The site on YgiN, a putative quinol monooxygenase from Planctomycetia, posed a problem of mixed chemistry. Proline and phenylalanine rings shared the surface with histidines, threonines, asparagines and charged groups, so a binder had to cover nonpolar patches while compensating any polar group it stripped of water.

Target sequence: MIHVIATITLHPGVREPYLEVFRWVTPLVRAEAGCIEYQATIDVPTTIAVQDGPHDNVVTVVEKWESVEALYAHSATSHMTEYREKVKNFVTGVKLVVSQAAF

Starting nanobody, 120 residues: QVQLVESGGGLVQAGGSLRLSCAASGFTVSDNYVGWYRQAPGKQRELVAAIFSLSKTYYADFVEGRFTISRGNAKNTVYLQMNSLSVEDTAVYYCATTKPKSGWSAEVYWGQGTQVTVSS

A model of the two together, with the target as the first chain:
């Protein structure tokens, strides 16, 4: 089992149209072999001093996959190719963290 | 150095038209994102229209076909043609561009803004 945190940075003000595309692709991803969790999230304002944000132009995608091989297969699906084409104009950057339980 | 200078704002009667200009320096408008934004008193700044590489465009729902974003590459300028204006369009209008800062973040550069006032 692996955890994936994707940080998607967007042009100012385009988060809503970006999330509409993500809403369309989400059930397709969740139906993939080896997908355990796949959820777009947005920042929540808090009073926690060390919180980075909230940022109105960021979407954090929280994922779990059975294996790195399942993650590779995910990136190669036709719906992910279509997703990337649909969002390319909204996205300014992507950061990916792939990790496993330390214990 | 990236700079953006808006012009073309003013006072107009409802139903009227204005053309806003965003003159750019330090980058080429043909290769970069440019967005028009607005901020009414007491409201948050909101996206109005954007133009991307390859001249793909996006319009906020409230535009309802009334506005058109375009490029003038010879003048390195992005325009917002605003038609059928209503009092709800009264705001300071800003243009902005983004530059990648690293593979996963970006800097936003704003112009100073131009006032649009629509009278009934």
């Amino acid at each position: 089992m692996i955890h994936v945190i994707a940080t998607i940075t967007l042009h100012p003000g385009v988060r809503e149209p970006y999330l509409e595309v993500f809403r369309w692709v989400t059930p397709l991803v969740r139906a993939e072999a080896g997908c355990i969790e796949y959820q777009a999230t947005i920042d929540v304002p808090t009073t926690i001093a060390v919180q980075d944000g909230p940022h109105d132009n960021v979407v954090t995608v929280v994922e779990k996959w059975e294996s790195v091989e399942a993650l590779y297969a995910h990136s190669a699906t036709s719906h992910m190719t279509e997703y990337r084409e649909k969002v390319k104009n909204f996205v300014t950057g992507v950061k990916l963290v792939v990790s496993q339980a330390a214990f | 150095q990236v700079q953006l200078v808006e012009s073309g704002g003013g006072l107009v009667q409802a139903g009227g038209s204005l053309r806003l200009s965003c003159a750019a320096s330090g980058f080429t408008v043909s290769d970069n994102y440019v967005g028009w934004y607005r901020q009414a008193p007491g409201k948050q700044r909101e996206l109005v229209a954007a133009i991307f590489s390859l001249s793909k465009t996006y319009y906020a729902d409230f535009v309802e076909g009334r506005f058109t974003i375009s490029r003038g590459n010879a003048k390195n300028t992005v325009y917002l043609q605003m038609n059928s204006l209503s009092v709800e369009d009264t705001a300071v209008y800003y243009c902005a561009t983004t530059k990648p800062k690293s593979g996963w973040s970006a800097e936003v550069y704003w112009g100073q803004g131009t006032q649009v006032t629509v009278s009934s």

All structures and outcomes here were computed predictions, and none came from experiment. Residues are numbered sequentially along each chain, not by an antibody scheme.

In the starting model, the binder gathered around the target's H11–G13 loop. Its Y33 (CDR1) and T98 (CDR3) met target H11, its Y37, V108 and W110 surrounded target P12, and its L47 covered target G13. CDR2 lay against nearby helices, while CDR3 reached the strands. Each mutant was built on and compared with the baseline, the best design up to that point.

## Mutant 1: F52L

The story with F52L was that it was predicted to bind far worse. The binder's F52, in CDR2, had rested against target N89 and F90, and the mutant could not be placed reliably. Leucine is also hydrophobic, but may have fitted this surface less well than the flat ring.

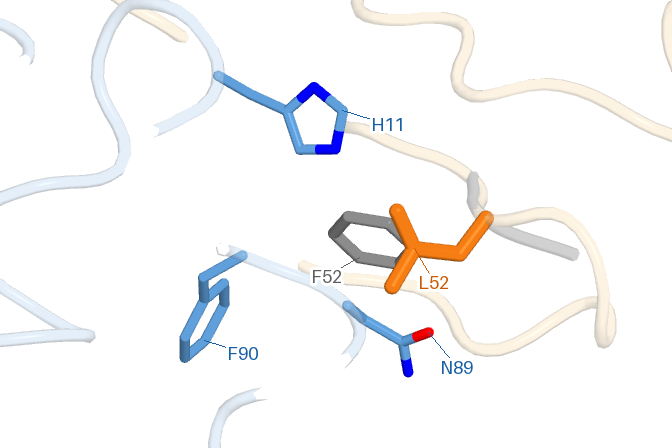
F52L overlaid on the earlier pose near target H11, N89 and F90, with the old side chain gray, the new one orange and target residues blue. Dashes in these pictures mark polar contacts in a single prediction; the text goes by what most predictions agree on, which may be fewer bonds.

## Mutant 2: Y33L/F52L

Summed up briefly, the prediction for Y33L/F52L was far worse. The binder gave up its ring against target H11 as well as the one against N89 and F90, and no dependable pose emerged. Since F52L was already damaging alone, the cost of Y33L remained unknown.

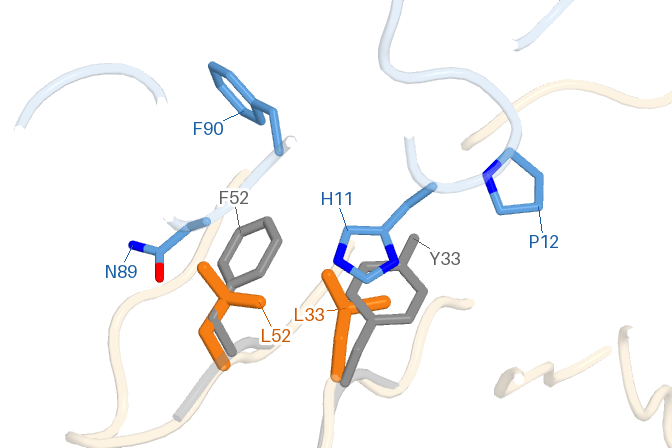
Y33L/F52L overlaid on the earlier pose, with target H11, P12, N89 and F90.

## Mutant 3: W104R

As for W104R, the nanobody ended up with better predicted binding. In CDR3, W104 had lain against target V94 and K95, with a backbone hydrogen bond to T9. Arginine instead formed a salt bridge with target D43, hydrogen-bonded to T60 and the D52 backbone, and touched T7 and H55. Its long, positive side chain probably suited this acidic patch. Binder T98 also gained contact with target P12, and W104R entered the baseline.

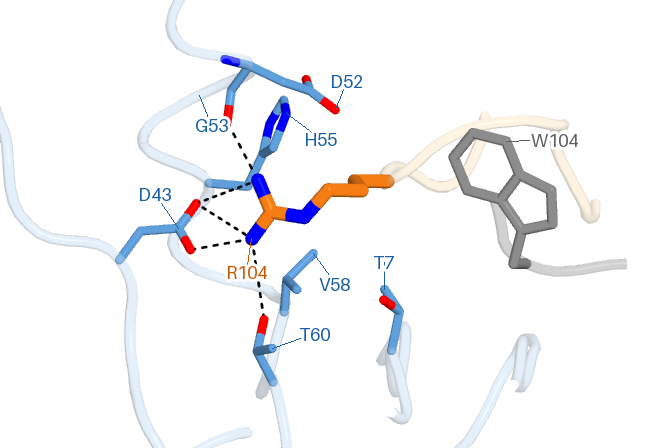
W104R with the old binder overlaid on the new pose, among target T7, D43, D52, H55 and T60.

## Mutant 4: Y33I/F52W

Set against the new baseline, Y33I/F52W was predicted to underperform badly. Binder Y33 and F52 had both touched target H11, with F52 also covering target N89 and F90. The mutant had no trustworthy placement, so the effect of losing one ring could not be separated from that of enlarging the other.

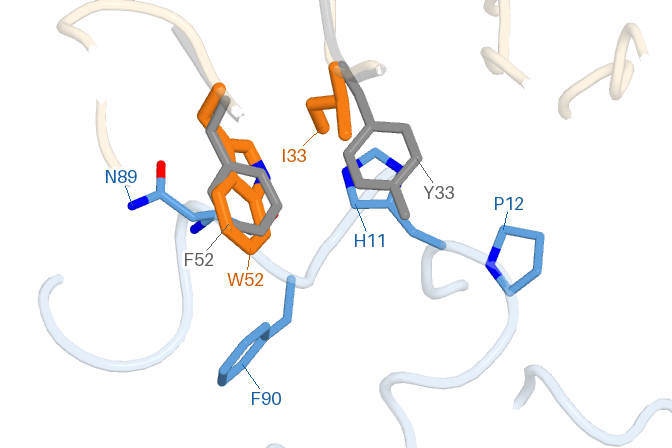
Y33I/F52W overlaid on the earlier pose, with target H11, P12, N89 and F90.

## Mutant 5: K56S/R104W

For K56S/R104W, the computed affinity declined. In CDR2, serine replaced the lysine's contact against target N89 with a hydrogen bond. The restored tryptophan returned to target T9, V94 and K95, giving up the salt bridge to D43. Given mutant 3, this reversal was the likelier cause.

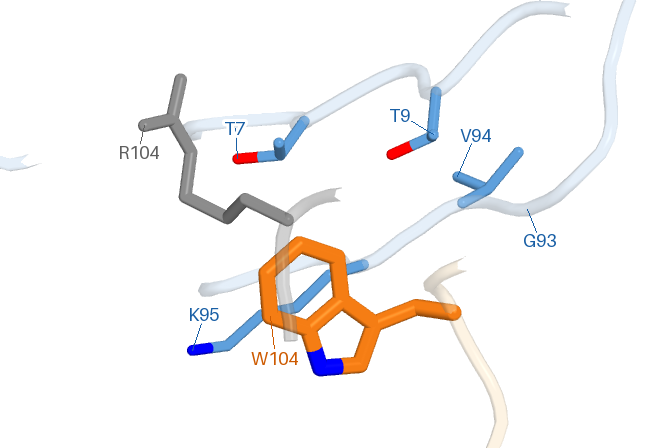
R104W with the old binder overlaid on the new pose, beside target T7, T9, V94 and K95.

## Mutant 6: A106R

Following A106R, the modelled complex showed severely impaired binding. The small CDR3 alanine had sat against target T92, and with arginine there the binder's position became uncertain. This baseline apparently did not accommodate the change, though the contacts did not reveal why.

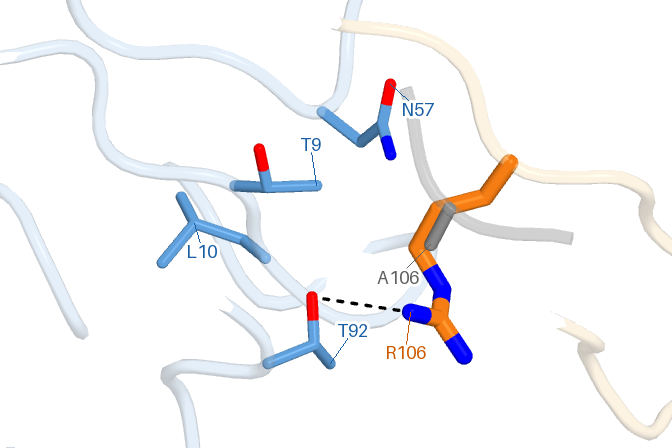
A106R with target T9, L10, N57 and T92.

## Mutant 7: Y33R/G103Y

With Y33R/G103Y, the upshot was much weaker predicted binding. Binder Y33 had leaned on target H11, while G103 in CDR3 only grazed target K95. No reliable complex emerged. Either trading a ring for a charge or losing glycine's flexibility could have been responsible.

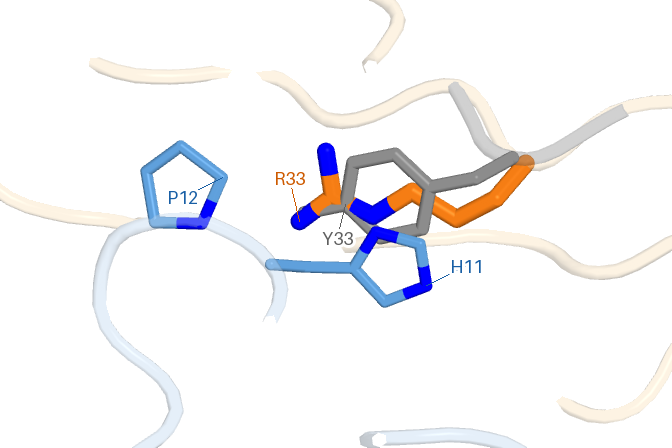
Y33R overlaid on the earlier pose, with target H11 and P12.

## Mutant 8: Y33W

In a word, the prediction for Y33W was worse. Tryptophan kept the contact with target H11 and extended to P12, while target T92 lost binder A106 and met binder T98 instead. The larger ring may have nudged CDR3 out of place, so broader contact need not have meant a better fit.

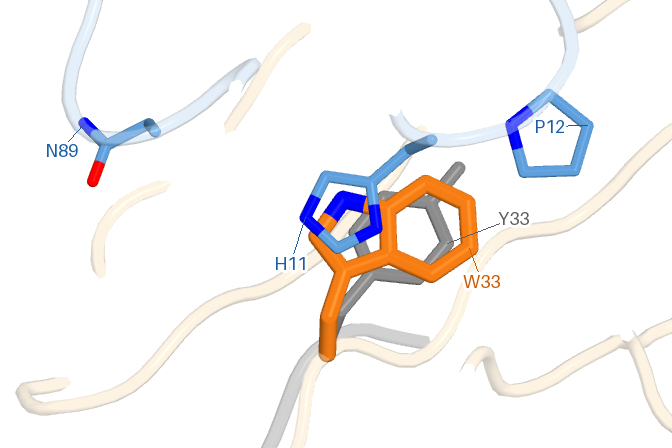
Y33W with target H11, P12 and N89.

## Mutant 9: T98V/S102K

As for T98V/S102K, the design came out binding worse in the model and lacked a convincing pose. Binder T98 had hydrogen-bonded to target H11, whereas S102, also in CDR3, only brushed target K95. Valine resembles threonine in shape but has no hydroxyl, making the lost bond a plausible cause, although the added lysine could have contributed.

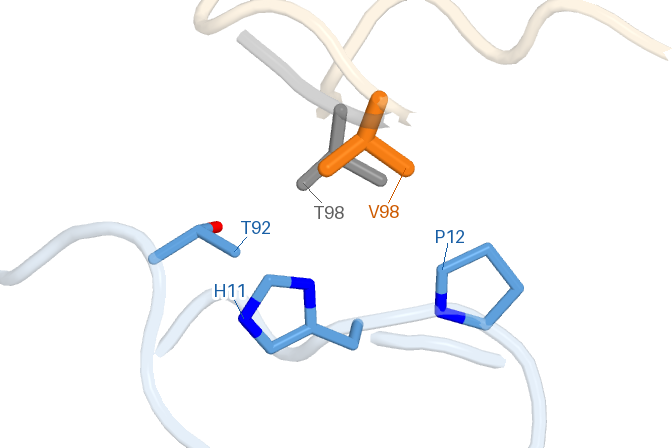
T98V with target H11, P12 and T92.

## Mutant 10: Y33H

Against the baseline, Y33H fell far short in predicted binding. The tyrosine's contact with target H11 gave way to an uncertain placement. Aromaticity alone seemed insufficient, perhaps because histidine is smaller and more polar.

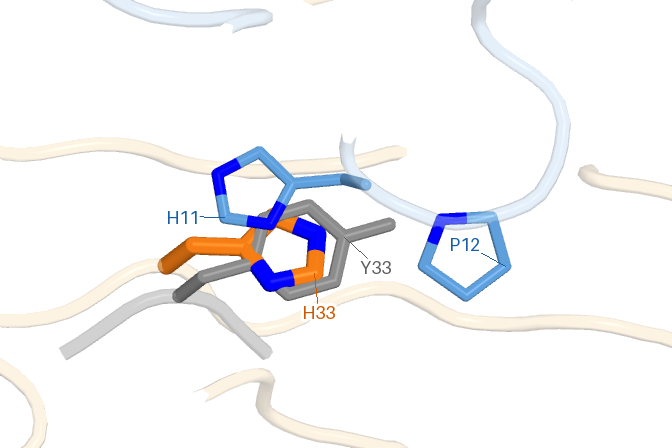
Y33H with target H11 and P12.

## Mutant 11: Y33F/T98D

For Y33F/T98D, the predicted affinity improved. Phenylalanine covered target P12 as well as H11, and aspartate preserved the threonine's contacts with both, including the hydrogen bond to H11. Binder A106 lost its contact with target T92. A carboxylate may have been a better partner for histidine, and phenylalanine may have reached the proline without tryptophan's bulk. Neither mutation was tested alone, and both joined W104R in the baseline.

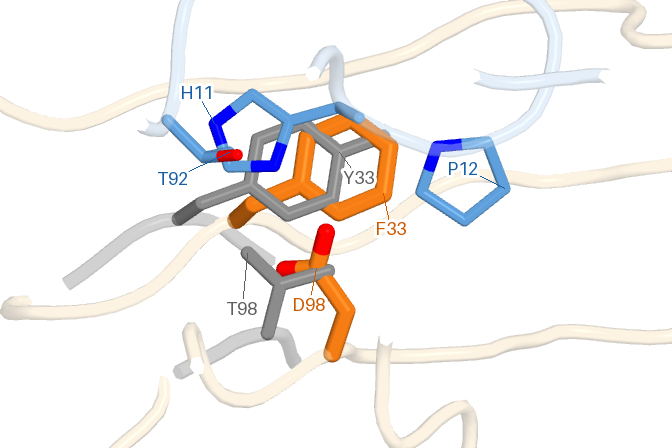
Y33F/T98D with target H11, P12 and T92.

## Mutant 12: P100L/R104Y

After P100L/R104Y, the complex showed much poorer computed binding. In CDR3, leucine kept the proline's contact with target T92 and added G93. Tyrosine, however, abandoned the arginine's salt bridges to target D43 and D52, settling by T9 and K95 much as tryptophan had. Losing those charge pairs probably mattered, though removing proline could also have loosened the loop.

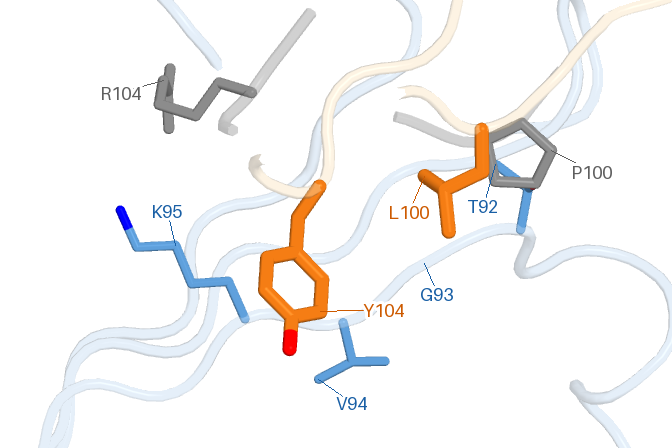
P100L/R104Y with the old binder overlaid on the new pose, beside target T92, G93, V94 and K95.

## Mutant 13: F33N/R104Y

The verdict on F33N/R104Y was far weaker expected binding. It removed both the ring against target H11 and P12 and the charge paired with target D43 and D52. The binder could no longer be positioned with confidence, and either loss might have explained that.

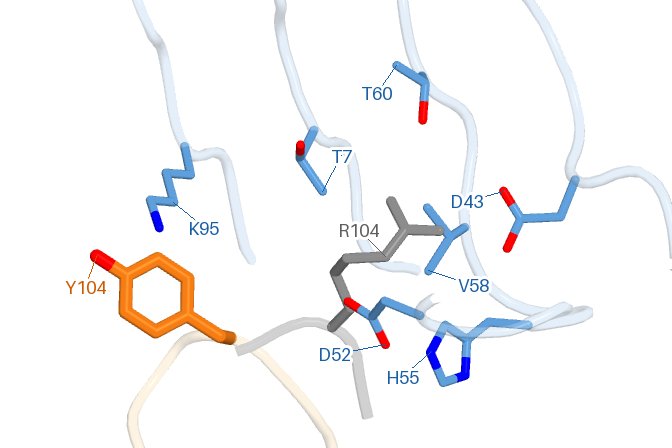
R104Y overlaid on the earlier pose, with target T7, D43, D52, H55 and K95.

## Mutant 14: F52T/Y58L

One word for the predicted effect of F52T/Y58L was neutral. Threonine traded the ring's contacts with target H11 and F90 for a hydrogen bond to N89, while leucine at binder position 58 met target F90 instead of P17. Binder L54 picked up target K88, and binder F33 lost target P12. These exchanges apparently balanced out, suggesting that CDR2 could manage without a ring at 52. Neither mutation was carried forward.

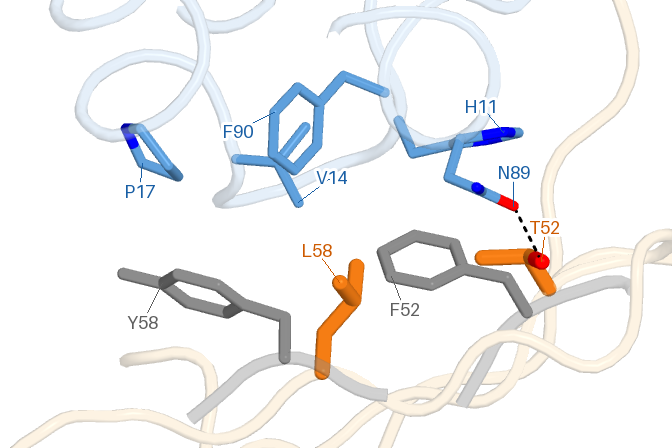
F52T/Y58L with target H11, P17, N89 and F90.

## Mutant 15: L54G/A106R

As for L54G/A106R, the nanobody ended up binding better in the prediction. Position 54 in CDR2 made no steady target contact before or after. Binder A106 had by now only skimmed target N57, whereas arginine lay against target T92 and hydrogen-bonded to it.

The same arginine had been very costly in mutant 6, so context mattered. Y33F/T98D may have made room for it, or glycine may have helped indirectly by changing the CDR2 backbone. Both new mutations were kept.

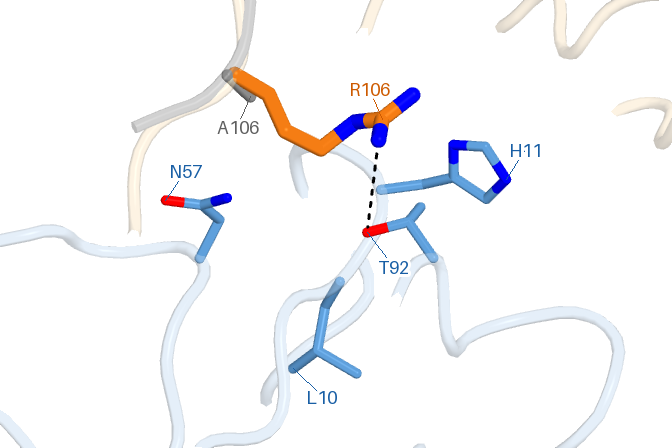
A106R with target L10, H11, N57 and T92.

## Mutant 16: K56S/D98Q

Compared with that baseline, K56S/D98Q was predicted to underperform by a wide margin. Binder K56 had touched target N89, and binder D98 had hydrogen-bonded to target H11. No credible pose remained. Glutamine can also hydrogen-bond, but may have been too long for a place that accepted threonine and aspartate. K56S, never tested alone, could have shared the blame.

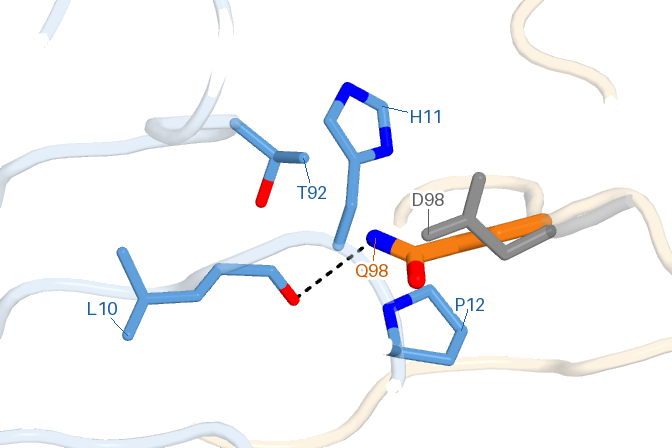
D98Q with target L10, H11, P12 and T92.

The best design overall was mutant 15, carrying Y33F/L54G/T98D/W104R/A106R. It was predicted to bind far better than the starting nanobody, with moderate confidence in its modelled interface.

Final sequence: QVQLVESGGGLVQAGGSLRLSCAASGFTVSDNFVGWYRQAPGKQRELVAAIFSGSKTYYADFVEGRFTISRGNAKNTVYLQMNSLSVEDTAVYYCATDKPKSGRSREVYWGQGTQVTVSS

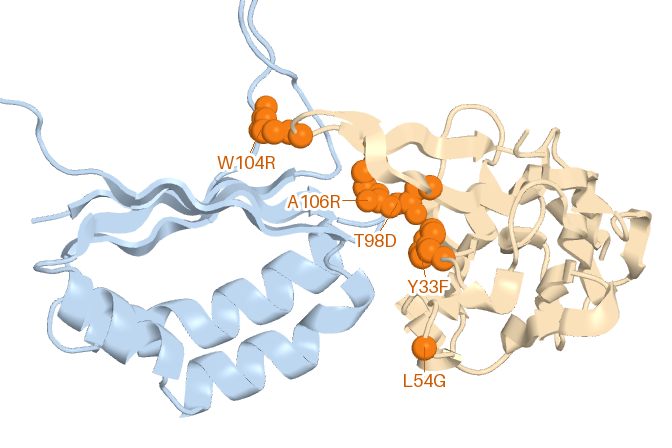
The whole final complex, with the target pale blue, the binder pale orange and side chains that differ from the start as orange spheres.

The predictions favored enclosing target H11 and P12 with a six-membered aromatic ring at binder position 33 and a short hydrogen-bonding side chain at 98, best of all the pair F33 and D98. Binder Y37, L47 and V108 supported this grip but were never varied. The clearest single preference was for arginine at binder position 104, facing target D43 and D52. Arginine at 106, bonded to target T92, was favored only alongside binder F33, G54 and D98. Against target N89 and F90, the binder's F52 and Y58 served about as well as T52 with L58.

The predictions argued against tryptophan or histidine at binder position 33, a lone leucine substitution at 52, and aromatic residues at 104. Nonaromatic residues at 33, and valine or glutamine at 98, also appeared only in poorer designs, though always alongside another mutation.